Nanobody mutations at a helical site on bacterial S23 ribosomal protein

A tyrosine on a helix, with leucines, a phenylalanine and several acidic side chains nearby, marks the site on bacterial S23 ribosomal protein against which this nanobody was modelled. All structures and outcomes were computed, with each variant judged on its predicted interface and none measured in an experiment.

Target sequence: MLYKKILVWGKSHQLTLEVYKLTKLFPKEELFGIVSQIRRASSSVPANIVEGNSRGTVKEYKQFLIQARGSLTETVYFLELSKDLGYIETNDFERLYNLATEVGKMLNSLII

Starting nanobody: EVQLVESGGGLVQPGGSLTLSCAASGSTSNIKFTAWYRQAPGKKRELVAGIMSSGRTFYMDSVKGRFTISRDNAKNSVYLQMNSLRAEDTAVYYCAAVDVPSRKNRKYYWGQGTLVTVSS

The two are predicted to dock like this:
Amino acid sequence: MLYKKILVWGKSHQLTLEVYKLTKLFPKEELFGIVSQIRRASSSVPANIVEGNSRGTVKEYKQFLIQARGSLTETVYFLELSKDLGYIETNDFERLYNLATEVGKMLNSLII
Amino acid sequence: EVQLVESGGGLVQPGGSLTLSCAASGSTSNIKFTAWYRQAPGKKRELVAGIMSSGRTFYMDSVKGRFTISRDNAKNSVYLQMNSLRAEDTAVYYCAAVDVPSRKNRKYYWGQGTLVTVSS
Repeated sequence: MLYKKILVWGKSHQLTLEVYKLTKLFPKEELFGIVSQIRRASSSVPANIVEGNSRGTVKEYKQFLIQARGSLTETVYFLELSKDLGYIETNDFERLYNLATEVGKMLNSLII
Repeated sequence: EVQLVESGGGLVQPGGSLTLSCAASGSTSNIKFTAWYRQAPGKKRELVAGIMSSGRTFYMDSVKGRFTISRDNAKNSVYLQMNSLRAEDTAVYYCAAVDVPSRKNRKYYWGQGTLVTVSS
């Protein structure tokens, strides 16, 4: 349990950092579009995990993990869009998609 | 090469509804993303809702559950159904499309904007 909580946060934080790194290269036209949205969505994943870990009930904990999963889904949406628009290469997309999939599996395990 | 024409803006009371339309013409076969942006007076333009060529959609948090984006491929049109409108939704709404004929040749196209005013 504690190991999974630390690991899911760490992987989601890694995903956030990778998103910030990749989006530095996006066109300025995207600053208030895709860049803004994917950075908000990705950083909300570890933020919601931390908030859930600080709560006093299992019900509250799982509600925040469900919010984290929602933010992860949005992150994946914008990763796919970024690939389809040619802003990120297939190898970078696959790497981040696999990382997001890992986080998603861990969140699902903790939510059940 | 792509032209976008918005329509459907107007004056509406709080709680009311409007449907915005964005008709695309020209070389539209490589459009990968169509979206509605809005810009209120004194504020930065923001992405409101979008639809990928796959049909997958996005909504900003403040409009989730109130706005619906949809696409009619036969008419080359994208719609924004806006329900339960609030004063803070007052803005000029712009349709944008991202055309990707090749990985090295991407372009944003913008419509002229349509004004939505929500007031008593």

In the starting model, the binder's CDR2 loop covered target Tyr77, CDR1 touched target Leu81, and CDR3 lay against target Leu85, Glu29 and Glu30. Residues are numbered sequentially along each chain, not by an antibody scheme. All mutations were in the binder, and each variant was made from, and compared with, the best design so far.

(1) K32L/R56Y/F58K altered CDR1 and CDR2. Binder Lys32 had grazed target Asp84 and Leu85, and Phe58 had rested on target Gln37, Tyr77 and Phe78. Arg56 had packed against target Tyr77, made a backbone hydrogen bond to it and formed a salt bridge with Glu80. The variant ranked lower than the start and could not be placed reliably on the target. Loss of the aromatic ring at 58 or of the salt bridge may have contributed.

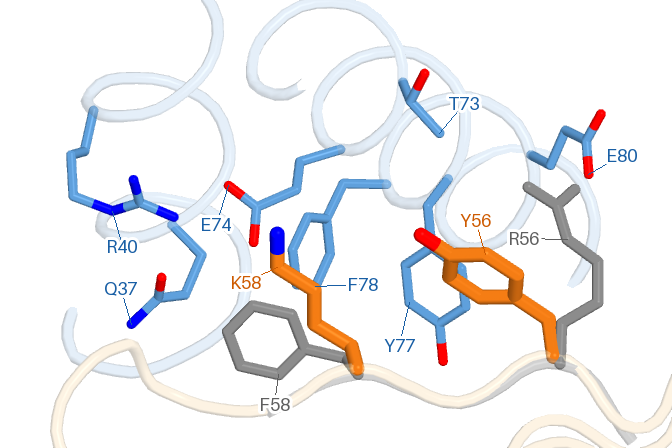
R56Y and F58K are overlaid on the earlier pose near target Gln37, Tyr77, Phe78 and Glu80, with old side chains gray, new ones orange and target residues blue. The close-ups each come from a single predicted structure, whose polar contacts are dashed; a bond that most other predictions lack is treated as absent in the text.

(2) F33I/M52L/T57S replaced CDR1 Phe33, which lay on target Leu81, and two CDR2 residues: Met52, against target Tyr77, Glu80 and Leu81, and Thr57, at the edge of Tyr77. Predicted binding was weaker. The model was too uncertain to show new contacts, but branched aliphatic side chains may fit around target Leu81 less well than a flat ring and a flexible methionine.

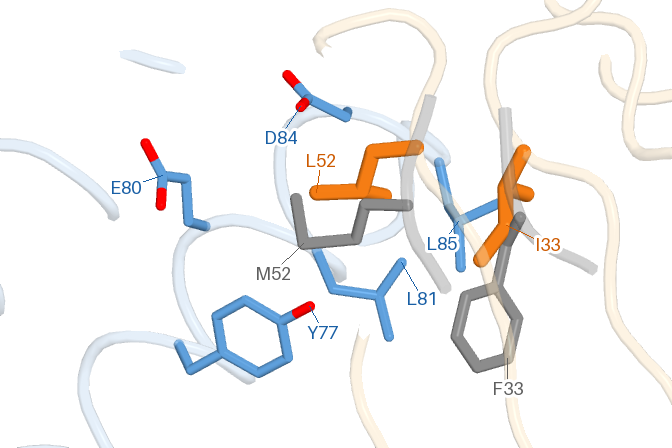
M52L and F33I are shown with target Tyr77, Glu80, Leu81 and Leu85.

(3) M52I/T57I/F58Y changed three CDR2 residues around target Tyr77, of which Met52 also reached Glu80 and Leu81, and Phe58 reached Gln37 and Phe78. It came out behind in the prediction, and the starting design was kept. With no dependable binding geometry, the effects of branching at 52, bulk at 57 and a hydroxyl at 58 could not be separated.

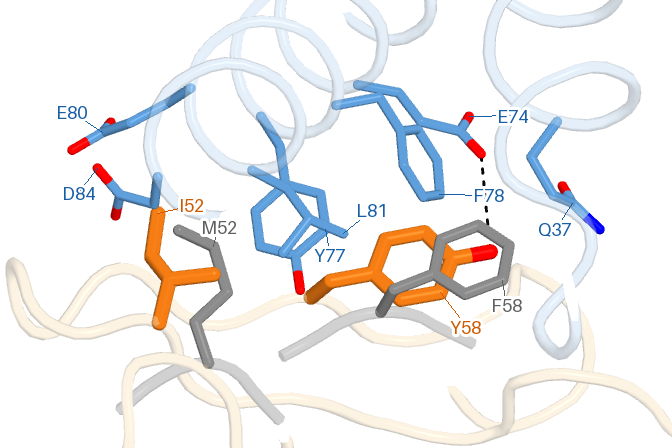
F58Y and M52I appear beside target Gln37, Tyr77, Phe78 and Leu81.

(4) S29F/F33W/F58W enlarged three side chains. Ser29 in CDR1 had no persistent target contact, while Phe33 touched target Leu81 and Phe58 covered Gln37, Tyr77 and Phe78. Predicted binding was much stronger, and all three mutations were carried forward. Binder Trp33 spanned target Tyr77, Leu81 and Leu85. Trp58 kept the earlier packing and added a hydrogen bond to target Glu74, whereas Phe29 still made no steady contact. Tryptophan offers a broader surface than phenylalanine and an NH that can donate to a carboxylate, which plausibly explains the gain, although no mutation was tested alone.

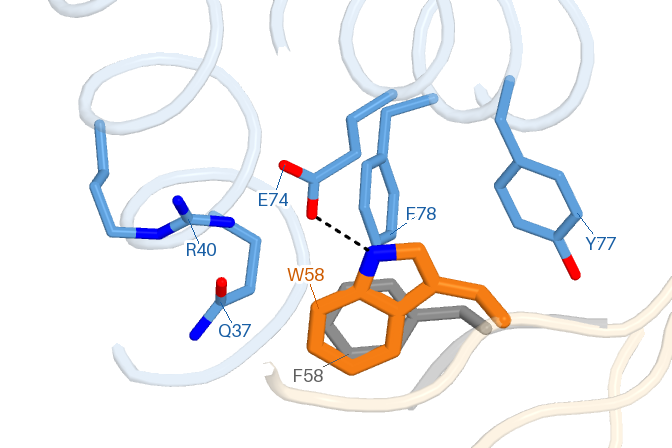
F58W is shown among target Gln37, Arg40, Glu74, Tyr77 and Phe78.

(5) M52W/R103M replaced the CDR2 methionine lying on target Tyr77, Glu80 and Leu81, along with CDR3 Arg103, which hydrogen-bonded to the backbone of target Ile88 and paired with Glu89. The variant ranked far lower, and its placement was uncertain. Another tryptophan may have crowded the surface already occupied by binder Trp33 and Trp58, though the loss of the arginine could also have mattered.

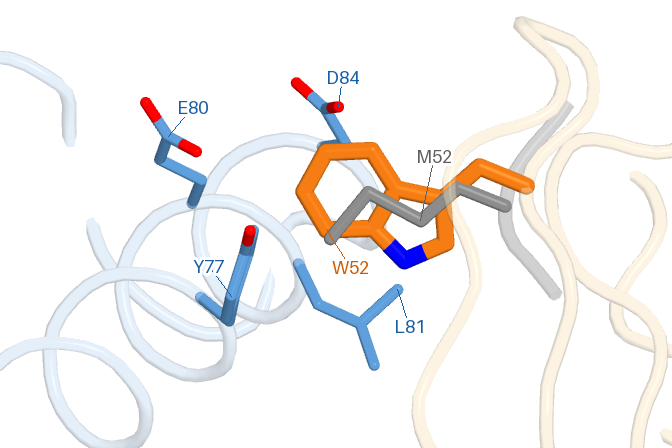
M52W is drawn with target Tyr77, Glu80, Leu81 and Asp84.

(6) I51V/S54D affected CDR2, where Ile51 only brushed target Tyr77 and Ser54 had no lasting contact. The variant ranked higher and became the best design so far, so both mutations were retained. Val51 still only brushed the tyrosine, and Asp54 found no steady partner. Elsewhere, binder Arg56 lost its packing against target Tyr77, and binder Arg103 lost its salt bridge to target Glu89. The contacts did not explain the improvement.

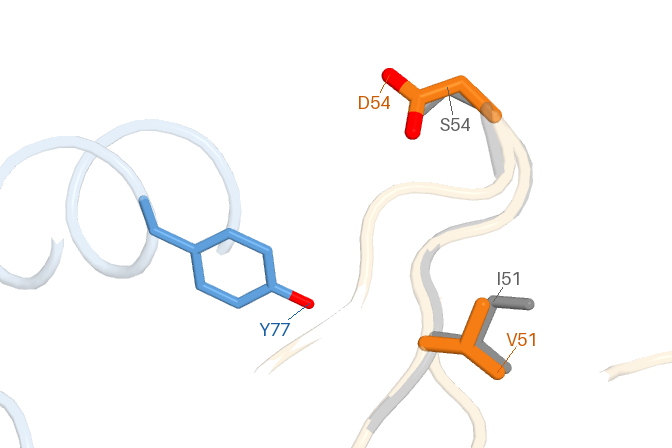
I51V and S54D are shown with target Tyr77.

(7) G50Y/R56A/V100Y involved CDR2 Gly50, which skimmed target Tyr77, and CDR3 Val100, which sat on target Leu85. Binder Arg56 had supplied the backbone hydrogen bond to target Tyr77 and the salt bridge to Glu80. Predicted binding was much weaker, and no trustworthy complex emerged. Alanine cannot pair with glutamate, and either tyrosine may have been too large for its position.

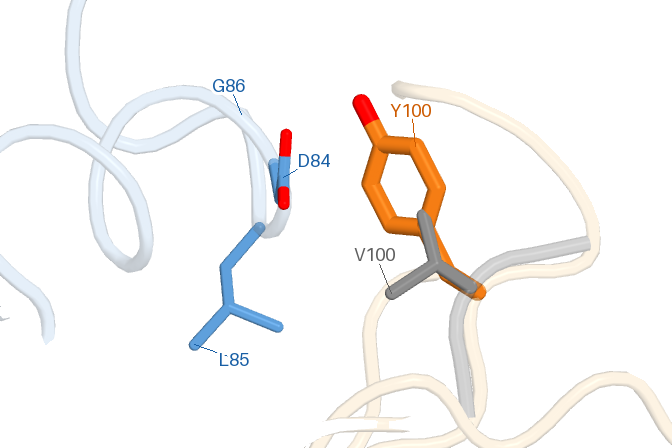
V100Y is overlaid on the earlier pose beside target Asp84, Leu85 and Gly86.

(8) W33F/W58Y/S102K put smaller rings in place of binder Trp33, on target Tyr77, Leu81 and Leu85, and binder Trp58, on target Gln37, Glu74, Tyr77 and Phe78. Ser102 in CDR3 had no regular contact. This variant came out far behind in the prediction. Its contacts could not be read with confidence, but the result fitted the inference from variant 4 that this surface suits the broader tryptophan rings.

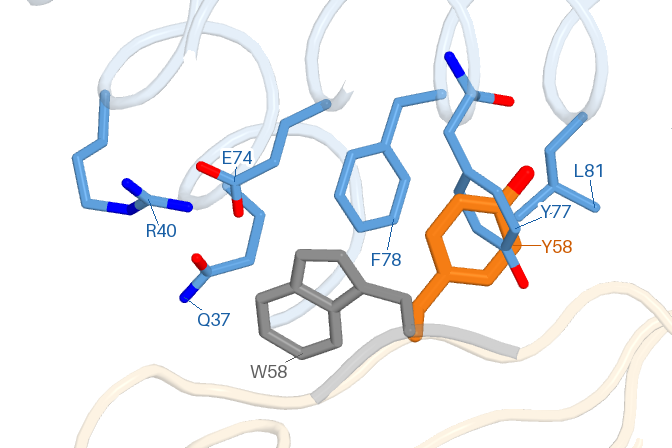
W58Y is superposed on the earlier pose among target Gln37, Glu74, Tyr77 and Phe78.

(9) K32L/V100I/R103Y changed binder Lys32 and Val100, both now resting on target Leu85, and binder Arg103, which only grazed target Gly86. It ranked far below the best design so far and had no well-defined position on the target. Removing two positive charges near an acidic surface may have been costly, as may reshaping the packing around target Leu85.

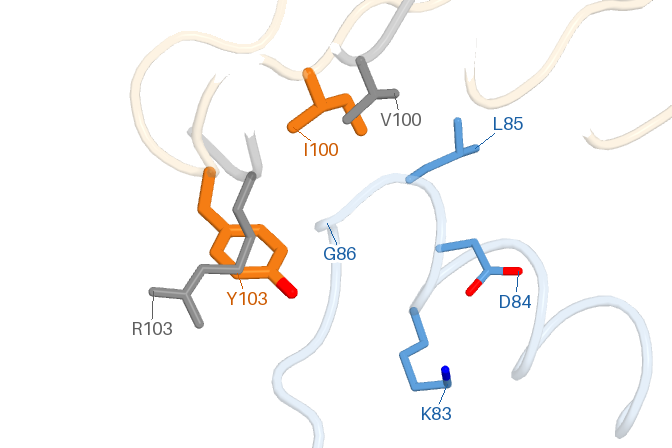
R103Y and V100I appear with target Lys83, Asp84, Leu85 and Gly86.

(10) K32Y/G50A replaced the CDR1 lysine on target Leu85 and added a methyl group to the CDR2 glycine beside target Tyr77. Predicted binding weakened sharply, leaving no reliable view of the new contacts. Lysine may suit position 32 because its flexible stem can lie on leucine while its charge complements nearby acids. Position 50 may also have little room for a side chain.

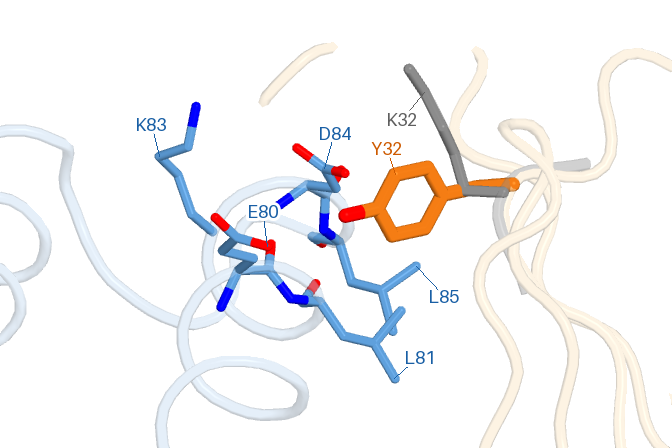
K32Y is overlaid on the earlier pose near target Leu81, Asp84 and Leu85.

(11) V51I/R56F restored the original isoleucine at the fringe of target Tyr77 and replaced the arginine bonded to target Tyr77 and Glu80. The variant ranked much lower, with an unresolved binding mode. Phenylalanine cannot form the salt bridge, a likely cost, but the variant also undid part of variant 6.

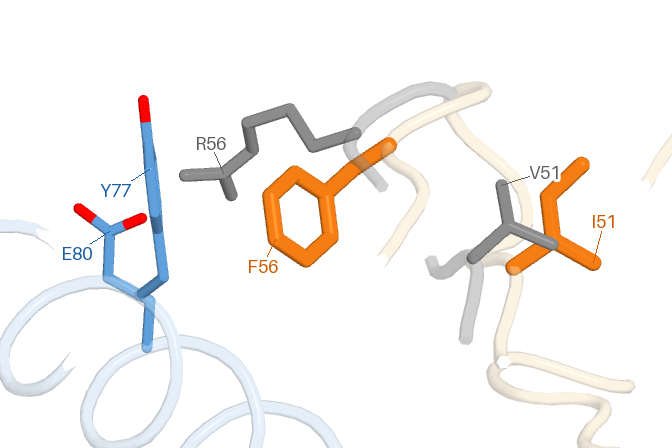
R56F and V51I are drawn beside target Tyr77 and Glu80.

(12) R56K/R106L/Y108N exchanged the binder's partner for target Glu80 and altered two CDR3 residues. Arg106 had hydrogen-bonded to the backbone of target Leu85 and Gly86 and lain against Leu85 and Tyr87. Tyr108 had covered target Glu29 and Glu30, with a hydrogen bond to the latter. The prediction put this variant far behind and gave it no credible placement. Lysine preserved the charge at 56, but leucine cannot make side-chain hydrogen bonds and asparagine lacks tyrosine's reach, so the CDR3 contacts probably suffered.

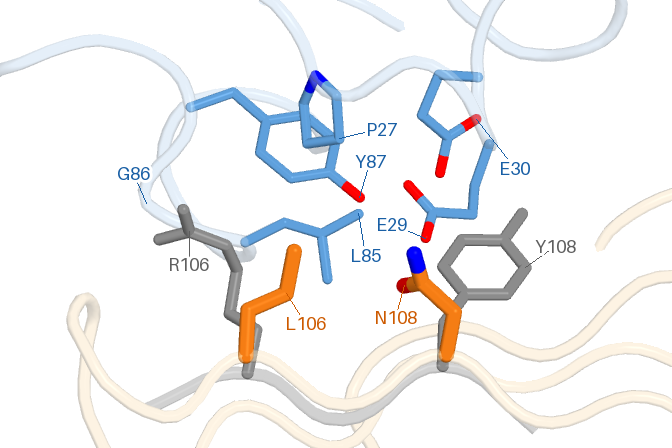
R106L and Y108N are superposed on the earlier pose with target Glu29, Glu30, Leu85, Gly86 and Tyr87.

(13) K32Y/V51L/Y108T made one change in each CDR: at Lys32 on target Leu85, at Val51 bordering target Tyr77, and at Tyr108 on target Glu29 and Glu30. Predicted binding was far weaker, and the modelled interface was unreliable. Threonine may have been too short to replace the tyrosine, although K32Y had also been part of the large drop in variant 10.

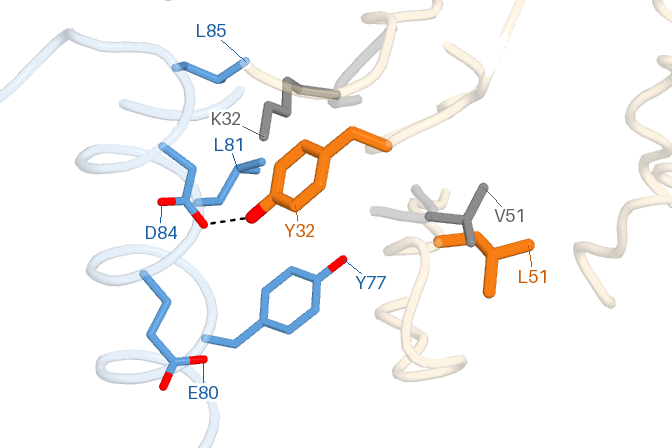
K32Y and V51L are shown with target Tyr77, Leu81, Asp84 and Leu85.

(14) W58Y/R106K made two conservative exchanges. Binder Trp58 had packed around target Tyr77 and Phe78 and hydrogen-bonded to Glu74, while binder Arg106 had held the backbone of target Leu85 and Gly86. The variant ranked far lower and could not be positioned with confidence. Keeping a ring and a positive charge was apparently not enough, perhaps because tyrosine covers less surface than tryptophan or because lysine lacks arginine's planar array of hydrogen-bond donors.

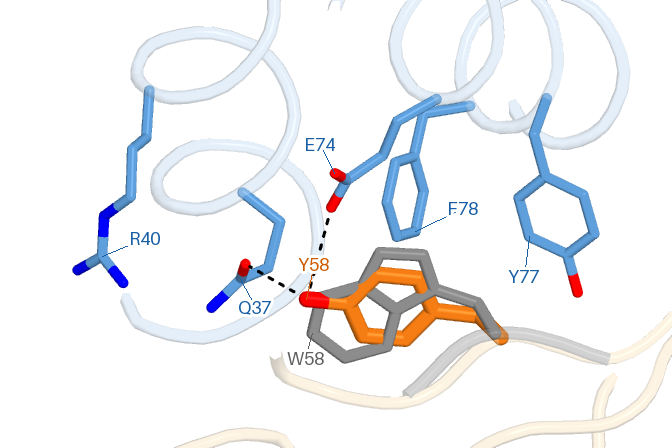
W58Y appears among target Gln37, Arg40, Glu74, Tyr77 and Phe78.

(15) G50R/V51T/Y108K changed two CDR2 residues in light contact with target Tyr77, together with the CDR3 tyrosine on target Glu29 and Glu30. It came out far behind in the prediction, with no clear binding geometry. Any attraction between the lysine and the glutamates may have been outweighed by loss of the ring or by crowding from arginine at 50.

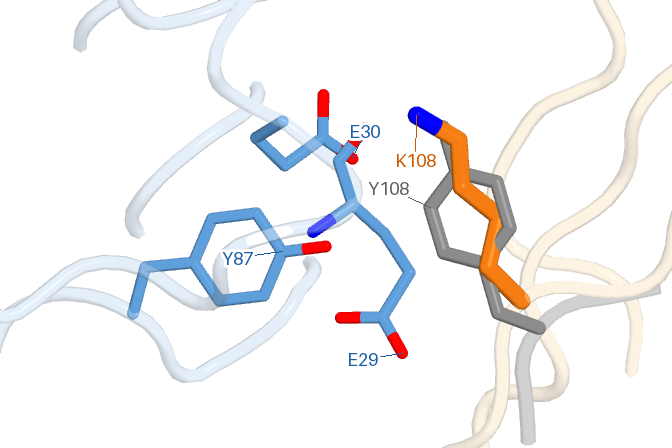
Y108K is overlaid on the earlier pose beside target Glu29, Glu30 and Tyr87.

(16) R106N/Y108V shortened two CDR3 residues, Arg106 on target Leu85, Gly86 and Tyr87, and Tyr108 on target Glu29 and Glu30. Predicted binding was weaker. Binder Asn106 kept only the hydrogen bond to the backbone of target Leu85, and Val108 made just glancing contact with target Glu29, Glu30 and Tyr87. Binder Trp33 also gained packing against target Ile34 while losing it at Tyr77 and Leu85. The longer CDR3 side chains may therefore have helped to seat the rest of the interface.

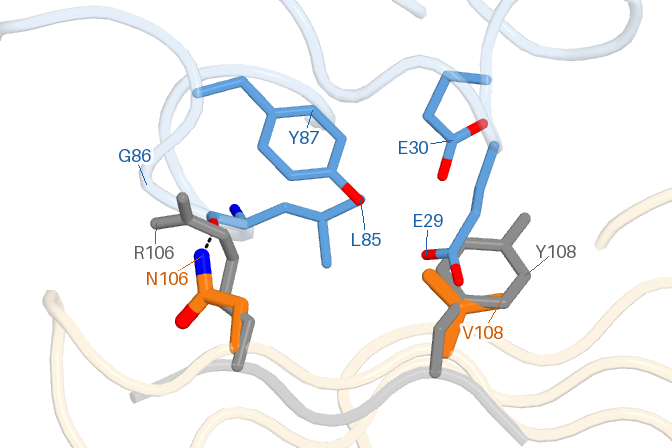
R106N and Y108V are drawn with target Glu29, Glu30, Leu85, Gly86 and Tyr87.

The best design overall was variant 6, which carried S29F/F33W/I51V/S54D/F58W relative to the start. It ranked far above the starting nanobody, and its interface was predicted with confidence.

Final nanobody: EVQLVESGGGLVQPGGSLTLSCAASGSTFNIKWTAWYRQAPGKKRELVAGVMSDGRTWYMDSVKGRFTISRDNAKNSVYLQMNSLRAEDTAVYYCAAVDVPSRKNRKYYWGQGTLVTVSS

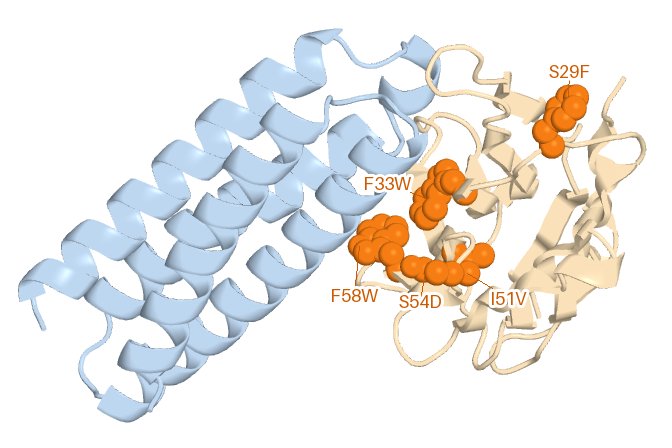
The final complex is shown with the target pale blue, the binder pale orange and the side chains that differ from the start as orange spheres.

Taken together, the predictions favored broad aromatic side chains around target Tyr77: binder Trp33, extending over target Leu81 and Leu85, and binder Trp58, covering target Gln37 and Phe78 and hydrogen-bonding to Glu74. Alongside them they favored a flexible Met52 on target Tyr77 and Leu81, Arg56 paired with target Glu80, and Lys32 and Val100 against target Leu85. In CDR3 they also favored Arg106 for the target backbone at Leu85 and Gly86, and Tyr108 for target Glu29 and Glu30. Binder Val98 and framework residues Tyr37, Lys44 and Leu47 added packing but were never varied, while Phe29, Val51 and Asp54 had no clear interface role.

The predictions disfavored variants with smaller rings at binder positions 33 or 58, a side chain at 50, branching or extra bulk at 52 or 100, or replacement of Lys32, Arg56, Arg106 or Tyr108. Because every variant combined mutations, these preferences are better supported for the combinations than for any single position.